Tuning a minibinder against an Hpt domain

The target is an Hpt domain-containing protein from Flavobacteriaceae. All structures and outcomes here are model predictions, and experiments might show something different.

Target sequence: MTEQPNLEYINQLSGDDMDFKQQFITILKEEFPLEKEVYYDHVENARLKQTADIVHKIKHKFNILGLHNSYEVAVRYEKELLEGRTHSETEFKSILKKVETYLDII

Starting design: QKTFRERVREEIEFVKDILKLLRKIILRVKEENKENGDEEEIRERVEKMIRRFLSLSPEEFDEFLREEEEEDRERRFSQ

Backbone model:
Amino acid sequence: MTEQPNLEYINQLSGDDMDFKQQFITILKEEFPLEKEVYYDHVENARLKQTADIVHKIKHKFNILGLHNSYEVAVRYEKELLEGRTHSETEFKSILKKVETYLDII
Amino acid sequence: QKTFRERVREEIEFVKDILKLLRKIILRVKEENKENGDEEEIRERVEKMIRRFLSLSPEEFDEFLREEEEEDRERRFSQ
């Protein structure tokens, strides 16, 4: 069973504060595409350290969206990048697409 | 010695704990400015706090943790 992004944690955090929930979701929808663009730019230019920095920022959104296995992939990828390796690149990109699709429909 | 997976699990829970602390700070800001605050200015302040949390670098994350731990201890000590 493949894990799926969800709002369970955001709902728990927000309680009945709909303004906070909406504000949080809006920020995710705004920031994720920009961070994804920065990620691809760094990857295309082989800027491994800068790639690791943007992966670090992106992975927090995985955690918030309940994607714990994907978060583990991102932590591993971040370490790989700092050591000059990109073994998890393809897997990380597939996670980005899954998150993009989810954020588009919520 | 902890495994990689155990360290990742601890980091996941720690980040969630930090976000809970941020949420409490946000609630306090809203309550303190309830009667005199510009509602739009408060929303912008809250937005900046959320964006800052979401953009922390590894180095900034460590400093944020130290600052939040010191603030929490001071609050508990002062009650």
């Amino acid at each position: 069973m493949t894990e799926q992004p969800n709002l369970e944690y955001i709902n728990q955090l927000s309680g009945d504060d709909m303004d906070f929930k909406q504000q949080f979701i809006t920020i995710l929808k705004e920031e994720f595409p920009l961070e994804k663009e920065v990620y691809y730019d760094h990857v295309e230019n082989a800027r491994l350290k800068q790639t690791a920095d943007i992966v670090h920022k992106i992975k927090h959104k995985f955690n918030i969206l309940g994607l714990h296995n994907s978060y583990e992939v991102a932590v591993r990828y971040e370490k790989e990048l700092l050591e000059g390796r990109t073994h998890s690149e393809t897997e990380f990109k597939s996670i980005l697409k899954k998150v993009e699709t989810y954020l588009d429909i919520i | 010695q902890k495994t990689f997976r155990e360290r990742v699990r601890e980091e996941i829970e720690f980040v969630k704990d930090i976000l809970k602390l941020l949420r409490k700070i946000i609630l306090r800001v809203k309550e303190e400015n309830k009667e005199n605050g510009d509602e739009e200015e408060i929303r912008e302040r809250v937005e900046k706090m959320i964006r800052r949390f979401l953009s922390l670098s590894p180095e900034e994350f460590d400093e944020f943790l130290r600052e939040e731990e010191e603030e929490d201890r001071e609050r508990r000590f002062s009650q």

This 79-residue minibinder lies against a mostly helical surface. Its first helix runs from the target's Val75 and Tyr71, past His68 and Tyr9, to Phe20 and Asp17. Its second crosses the target's Gln23, Phe24 and Ile27. Each step makes one change to the best design so far, called the reference.

Step 1. The L56M variant and the starting design are predicted to bind about equally: true or false?

Result: False; the variant is predicted to bind better and becomes the reference. In a binder loop, Leu56 only grazes the target's His56 and His60. Met56 makes a backbone hydrogen bond with His56, and the binder's Phe61 settles against His60. The flexible, unbranched methionine may let the loop sit closer.

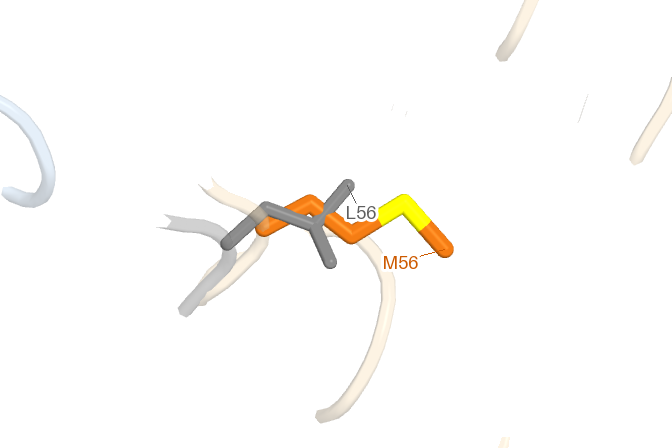
L56M, with no target residue near enough to draw; close-ups show the old side chain in gray, the new in orange and target residues in blue. These views use one predicted model apiece and draw its polar contacts as dashes; the text goes by what most predictions agree on, which may be fewer bonds.

Step 2. Does I50W improve predicted binding?

Result: No, it makes it far worse. Ile50, on the binder's second helix, nestles against the target's Phe20, Phe24 and Ile27. With tryptophan, the binder cannot be placed reliably, perhaps because the ring is too large for this hydrophobic patch.

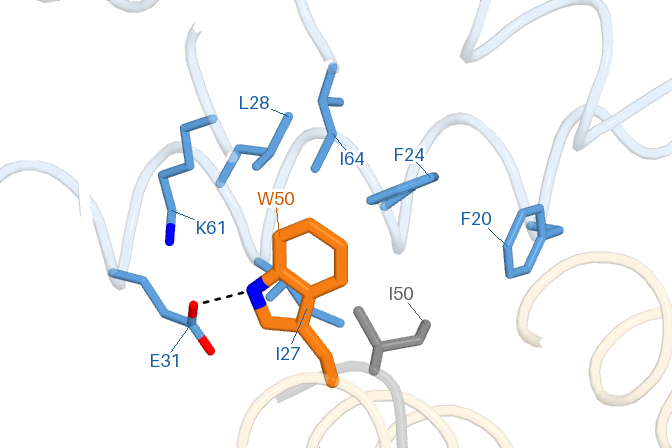
I50W with target residues including Phe20, Phe24 and Ile27.

Step 3. Does P58I compromise modelled recognition of the target?

Result: No, recognition is predicted to improve, and this design, with L56M and P58I, becomes the reference. On the binder's third helix, Pro58 rests against the target's His56. Isoleucine keeps that contact and adds a backbone hydrogen bond, possibly through the amide hydrogen that proline lacks. The binder's Leu54 also gains packing and a backbone hydrogen bond with the target's Lys61.

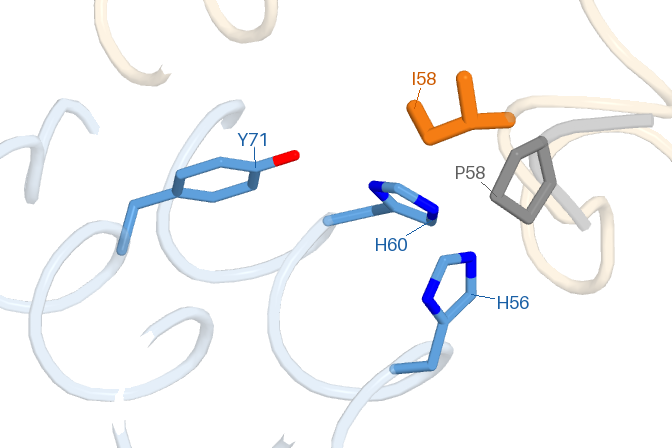
P58I beside the target's His56, His60 and Tyr71.

Step 4. How is K16E expected to compare with the reference?

Result: It probably underperforms by a wide margin. Lys16, on the binder's first helix, lies against the target's Tyr9 and Asn63 and hydrogen-bonds to His68. Glutamate keeps only the Tyr9 contacts, backbone hydrogen bond included. Its shorter, negative side chain seems unable to bridge these neighbours.

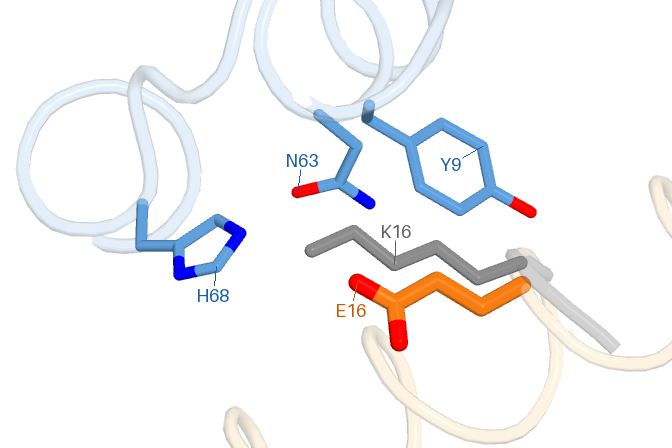
K16E with the target's Tyr9, Asn63 and His68.

Step 5. The I12Q variant and the reference are predicted to bind about equally: true or false?

Result: False; the variant is predicted to bind worse. Ile12, on the first helix, sits among the target's Asn63, His68 and Tyr71. Glutamine keeps these neighbours and adds a hydrogen bond to His68, but the binder's Lys16 loses its own bond to that histidine. Trading one bond for another may not repay the cost of burying a polar group.

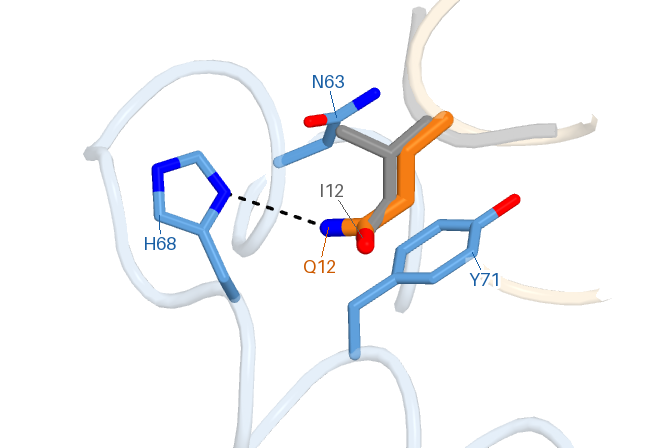
I12Q among the target's Asn63, His68 and Tyr71.

Step 6. Does I58R improve predicted binding?

Result: No, it makes it much worse. Arginine hardly reaches the target's His56, giving up isoleucine's packing and backbone hydrogen bond, and the binder's Leu54 leaves the target's Lys61. Arginine has an amide hydrogen too, so simply replacing proline is not enough; a compact, nonpolar side chain seems to matter.

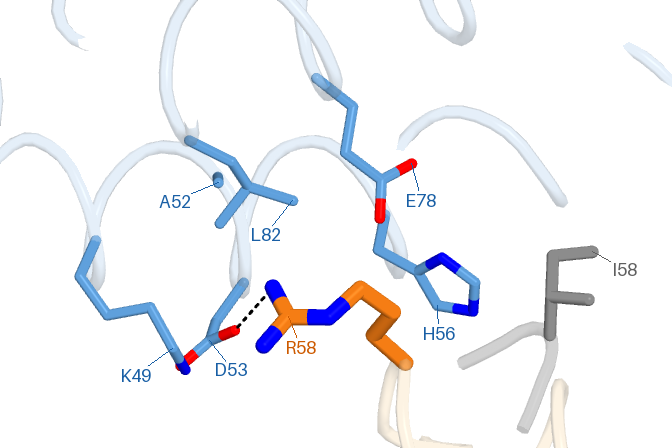
I58R, with the old binder laid onto the new pose, near target residues including Asp53, His56 and Glu78.

Step 7. Does L19I compromise modelled recognition?

Result: Yes, predicted recognition suffers badly. Leu19, on the first helix, fits against the target's Tyr9, Leu13, Phe24 and Ile64. Isoleucine reaches only Tyr9 and Leu13, and the binder's Ile12 and Lys16 lose their hydrogen bonds to the target's Asn63 and His68, respectively. The two side chains are isomers, so shape is the likely cause: isoleucine branches nearer the backbone.

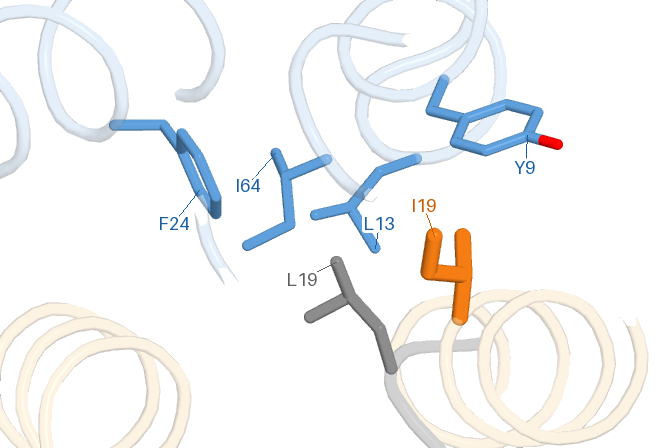
L19I with the target's Tyr9, Leu13, Phe24 and Ile64.

Step 8. How is R9E expected to compare with the reference?

Result: It probably matches it, and the reference stays. Arg9, on the binder's first helix, hydrogen-bonds to the target's His68, whereas glutamate finds no lasting partner. That bond appears dispensable, even with the charge reversed.

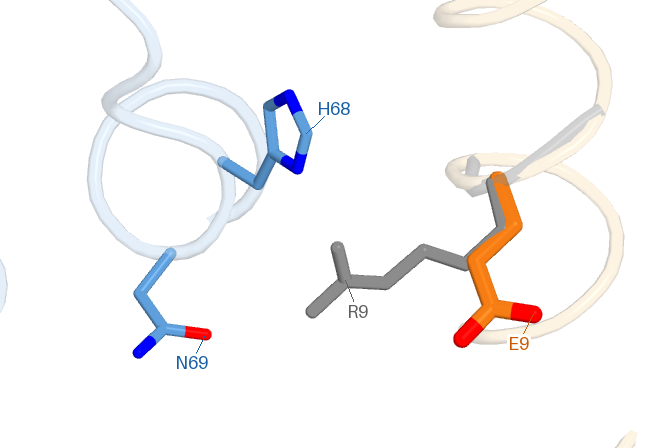
R9E near the target's His68 and Asn69.

Step 9. The E11N variant and the reference are predicted to bind about equally: true or false?

Result: False; weaker binding is predicted. Glu11, on the first helix, forms a salt bridge with the target's Lys59 and both touches and hydrogen-bonds to Tyr71. Asparagine still touches Tyr71 but bonds to the target's Asn63 and His68 instead. The pose moves, pulling the binder's Phe4 off the target's Val75 and Arg76 and breaking the salt bridge from the binder's Arg5 to Glu72. Glutamate's charge and reach may help hold the helix in register.

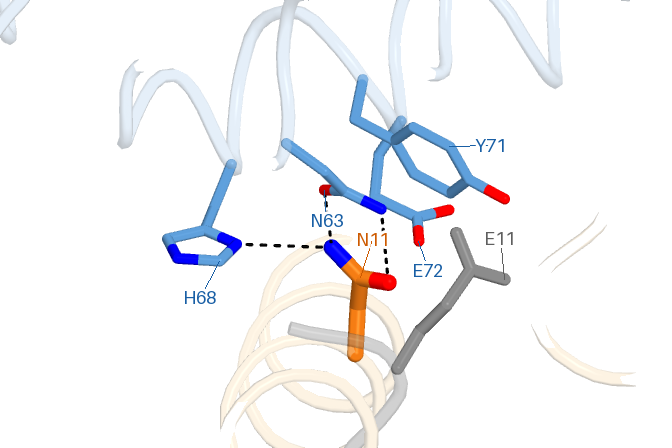
E11N, with the old binder laid onto the new pose, near the target's Asn63, His68, Tyr71 and Glu72.

Step 10. Does L19V improve predicted binding?

Result: No, it makes it far worse. Like isoleucine, valine keeps the target's Tyr9 and Leu13 but misses Phe24 and Ile64, and the same neighbouring hydrogen bonds vanish. This strengthens the inference that early branching leaves the patch underfilled.

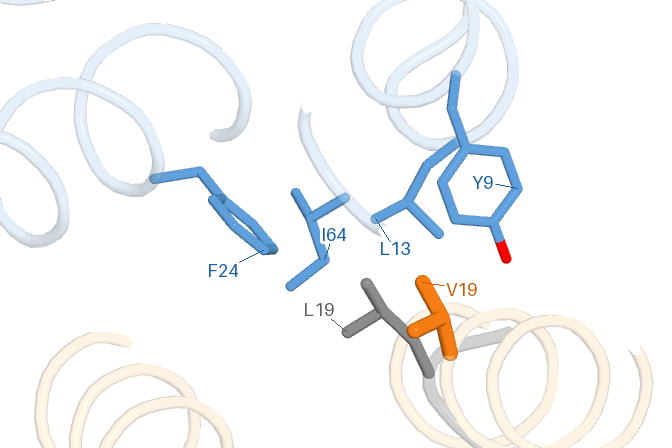
L19V with the target's Tyr9, Leu13, Phe24 and Ile64.

Step 11. Does I12H compromise modelled recognition?

Result: Yes, predicted recognition falls sharply. Histidine hydrogen-bonds to the target's Asn63 and His68 but loses isoleucine's contact with Tyr71. The binder's Lys16 parts from Asn63 and His68, and its Leu19 from the target's Ile64. As with glutamine, a polar group here seems to unsettle its neighbours.

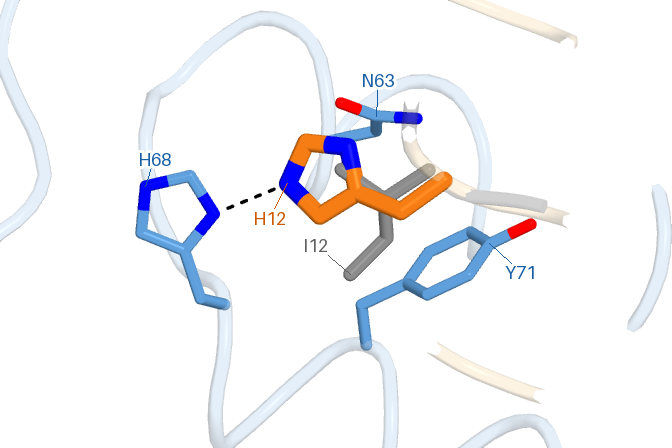
I12H among the target's Asn63, His68 and Tyr71.

Step 12. How is L19Y expected to compare with the reference?

Result: It probably underperforms, though by less than isoleucine or valine. Tyrosine retains leucine's contacts with the target's Tyr9, Leu13, Phe24 and Ile64, so these do not explain the loss. Its bulk or its hydroxyl may fit the patch less comfortably.

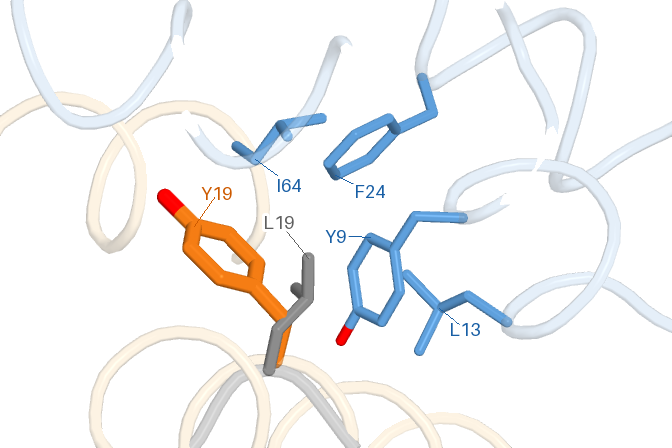
L19Y with the target's Tyr9, Leu13, Phe24 and Ile64.

Step 13. The L54N variant and the reference are predicted to bind about equally: true or false?

Result: False; the variant is predicted to bind far worse. Leu54, on the second helix, leans on the target's Leu28 and Lys61 and makes a backbone hydrogen bond with the latter. Asparagine holds no stable contact, and the binder's Leu19 also loses the target's Ile64. A small polar amide is probably a poor partner for leucine and for lysine's hydrocarbon stem.

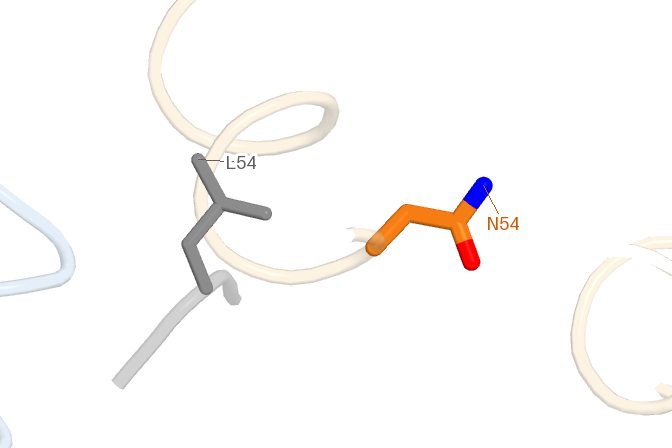
L54N, with the old binder laid onto the new pose and no target residue near enough to draw.

Step 14. Does R23Q improve predicted binding?

Result: No, it makes it much worse. Arg23, on the binder's first helix, forms a salt bridge with the target's Asp17, hydrogen-bonds to the backbone of Leu13 and Ser14, and lies along Leu13 and Phe20. Glutamine keeps only the packing against Leu13 and Phe20. It presumably lacks the length and charge to serve the polar partners.

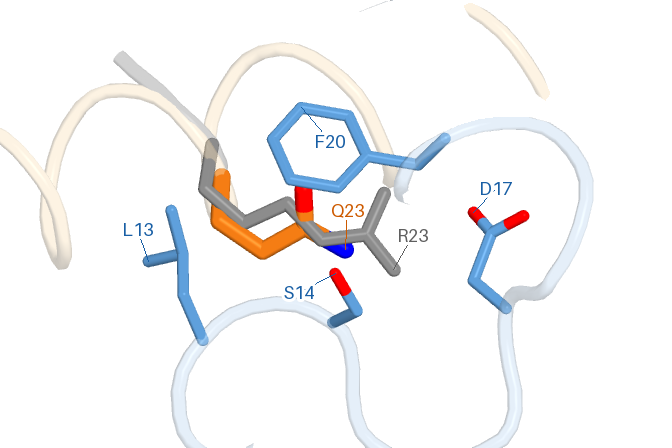
R23Q with the target's Leu13, Ser14, Asp17 and Phe20.

Step 15. Does R5Y compromise modelled recognition?

Result: Yes, predicted recognition drops steeply. Arg5, early in the first helix, forms a salt bridge with the target's Glu72, which tyrosine merely brushes. Farther off, the binder's Leu54 loses its packing against the target's Lys61. The charge pair may anchor this end of the helix.

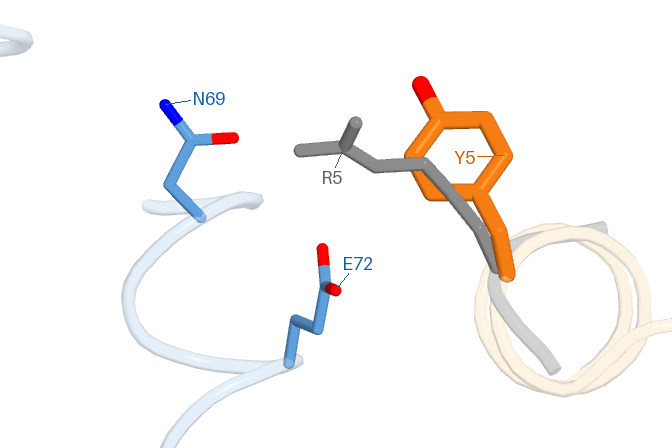
R5Y near the target's Asn69 and Glu72.

Step 16. How is E11F expected to compare with the reference?

Result: It probably underperforms greatly. Phenylalanine can reproduce neither glutamate's salt bridge to the target's Lys59 nor its hydrogen bond to Tyr71, and no dependable pose emerges. As with asparagine, the missing charge is a plausible cause, and the ring may add crowding.

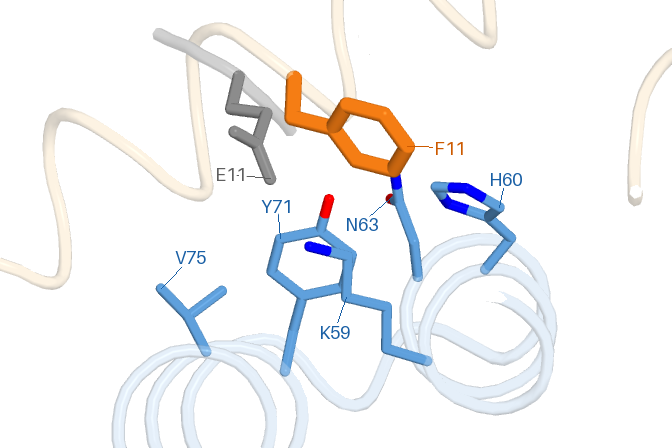
E11F, laid onto the earlier design's pose, near target residues including Lys59, Asn63 and Tyr71.

The best design overall carries L56M and P58I. It is predicted to bind far better than the start, with a confidently modelled interface in which Met56 now makes its backbone hydrogen bond with the target's His60.

Final design: QKTFRERVREEIEFVKDILKLLRKIILRVKEENKENGDEEEIRERVEKMIRRFLSMSIEEFDEFLREEEEEDRERRFSQ

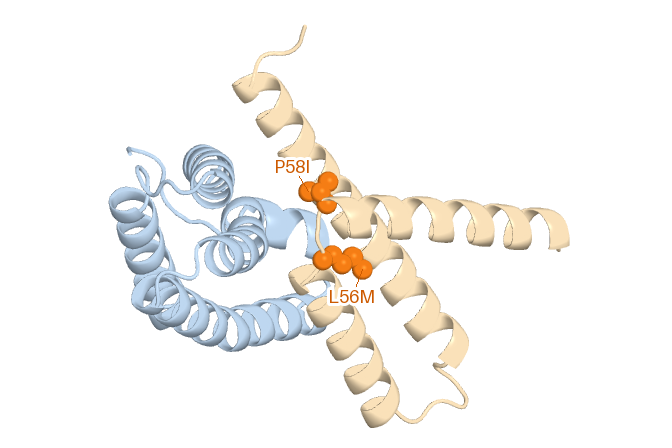
The final complex, with the target in pale blue, the binder in pale orange and the side chains changed from the start as orange spheres.

So what does this target want? The predictions favor well-fitted nonpolar side chains on the binder: Leu19 and Ile50 on the patch around the target's Phe24, Ile12 beside its Tyr71, Leu54 against its Leu28 and Lys61, and Met56 and Ile58 by its His60 and His56. They also favor long, charged side chains: the binder's Arg5 for Glu72, Glu11 for Lys59, Lys16 for Asn63 and His68, and Arg23 for Asp17. The binder's Arg9 appears less important.

They disfavor early branching at binder position 19, large rings at 11, 19 and 50, polar replacements at 12, 54 and 58, and neutralizing or reversing the charges at 5, 11, 16 and 23. In these models, a new hydrogen bond is a poor bargain when it displaces the contacts around it.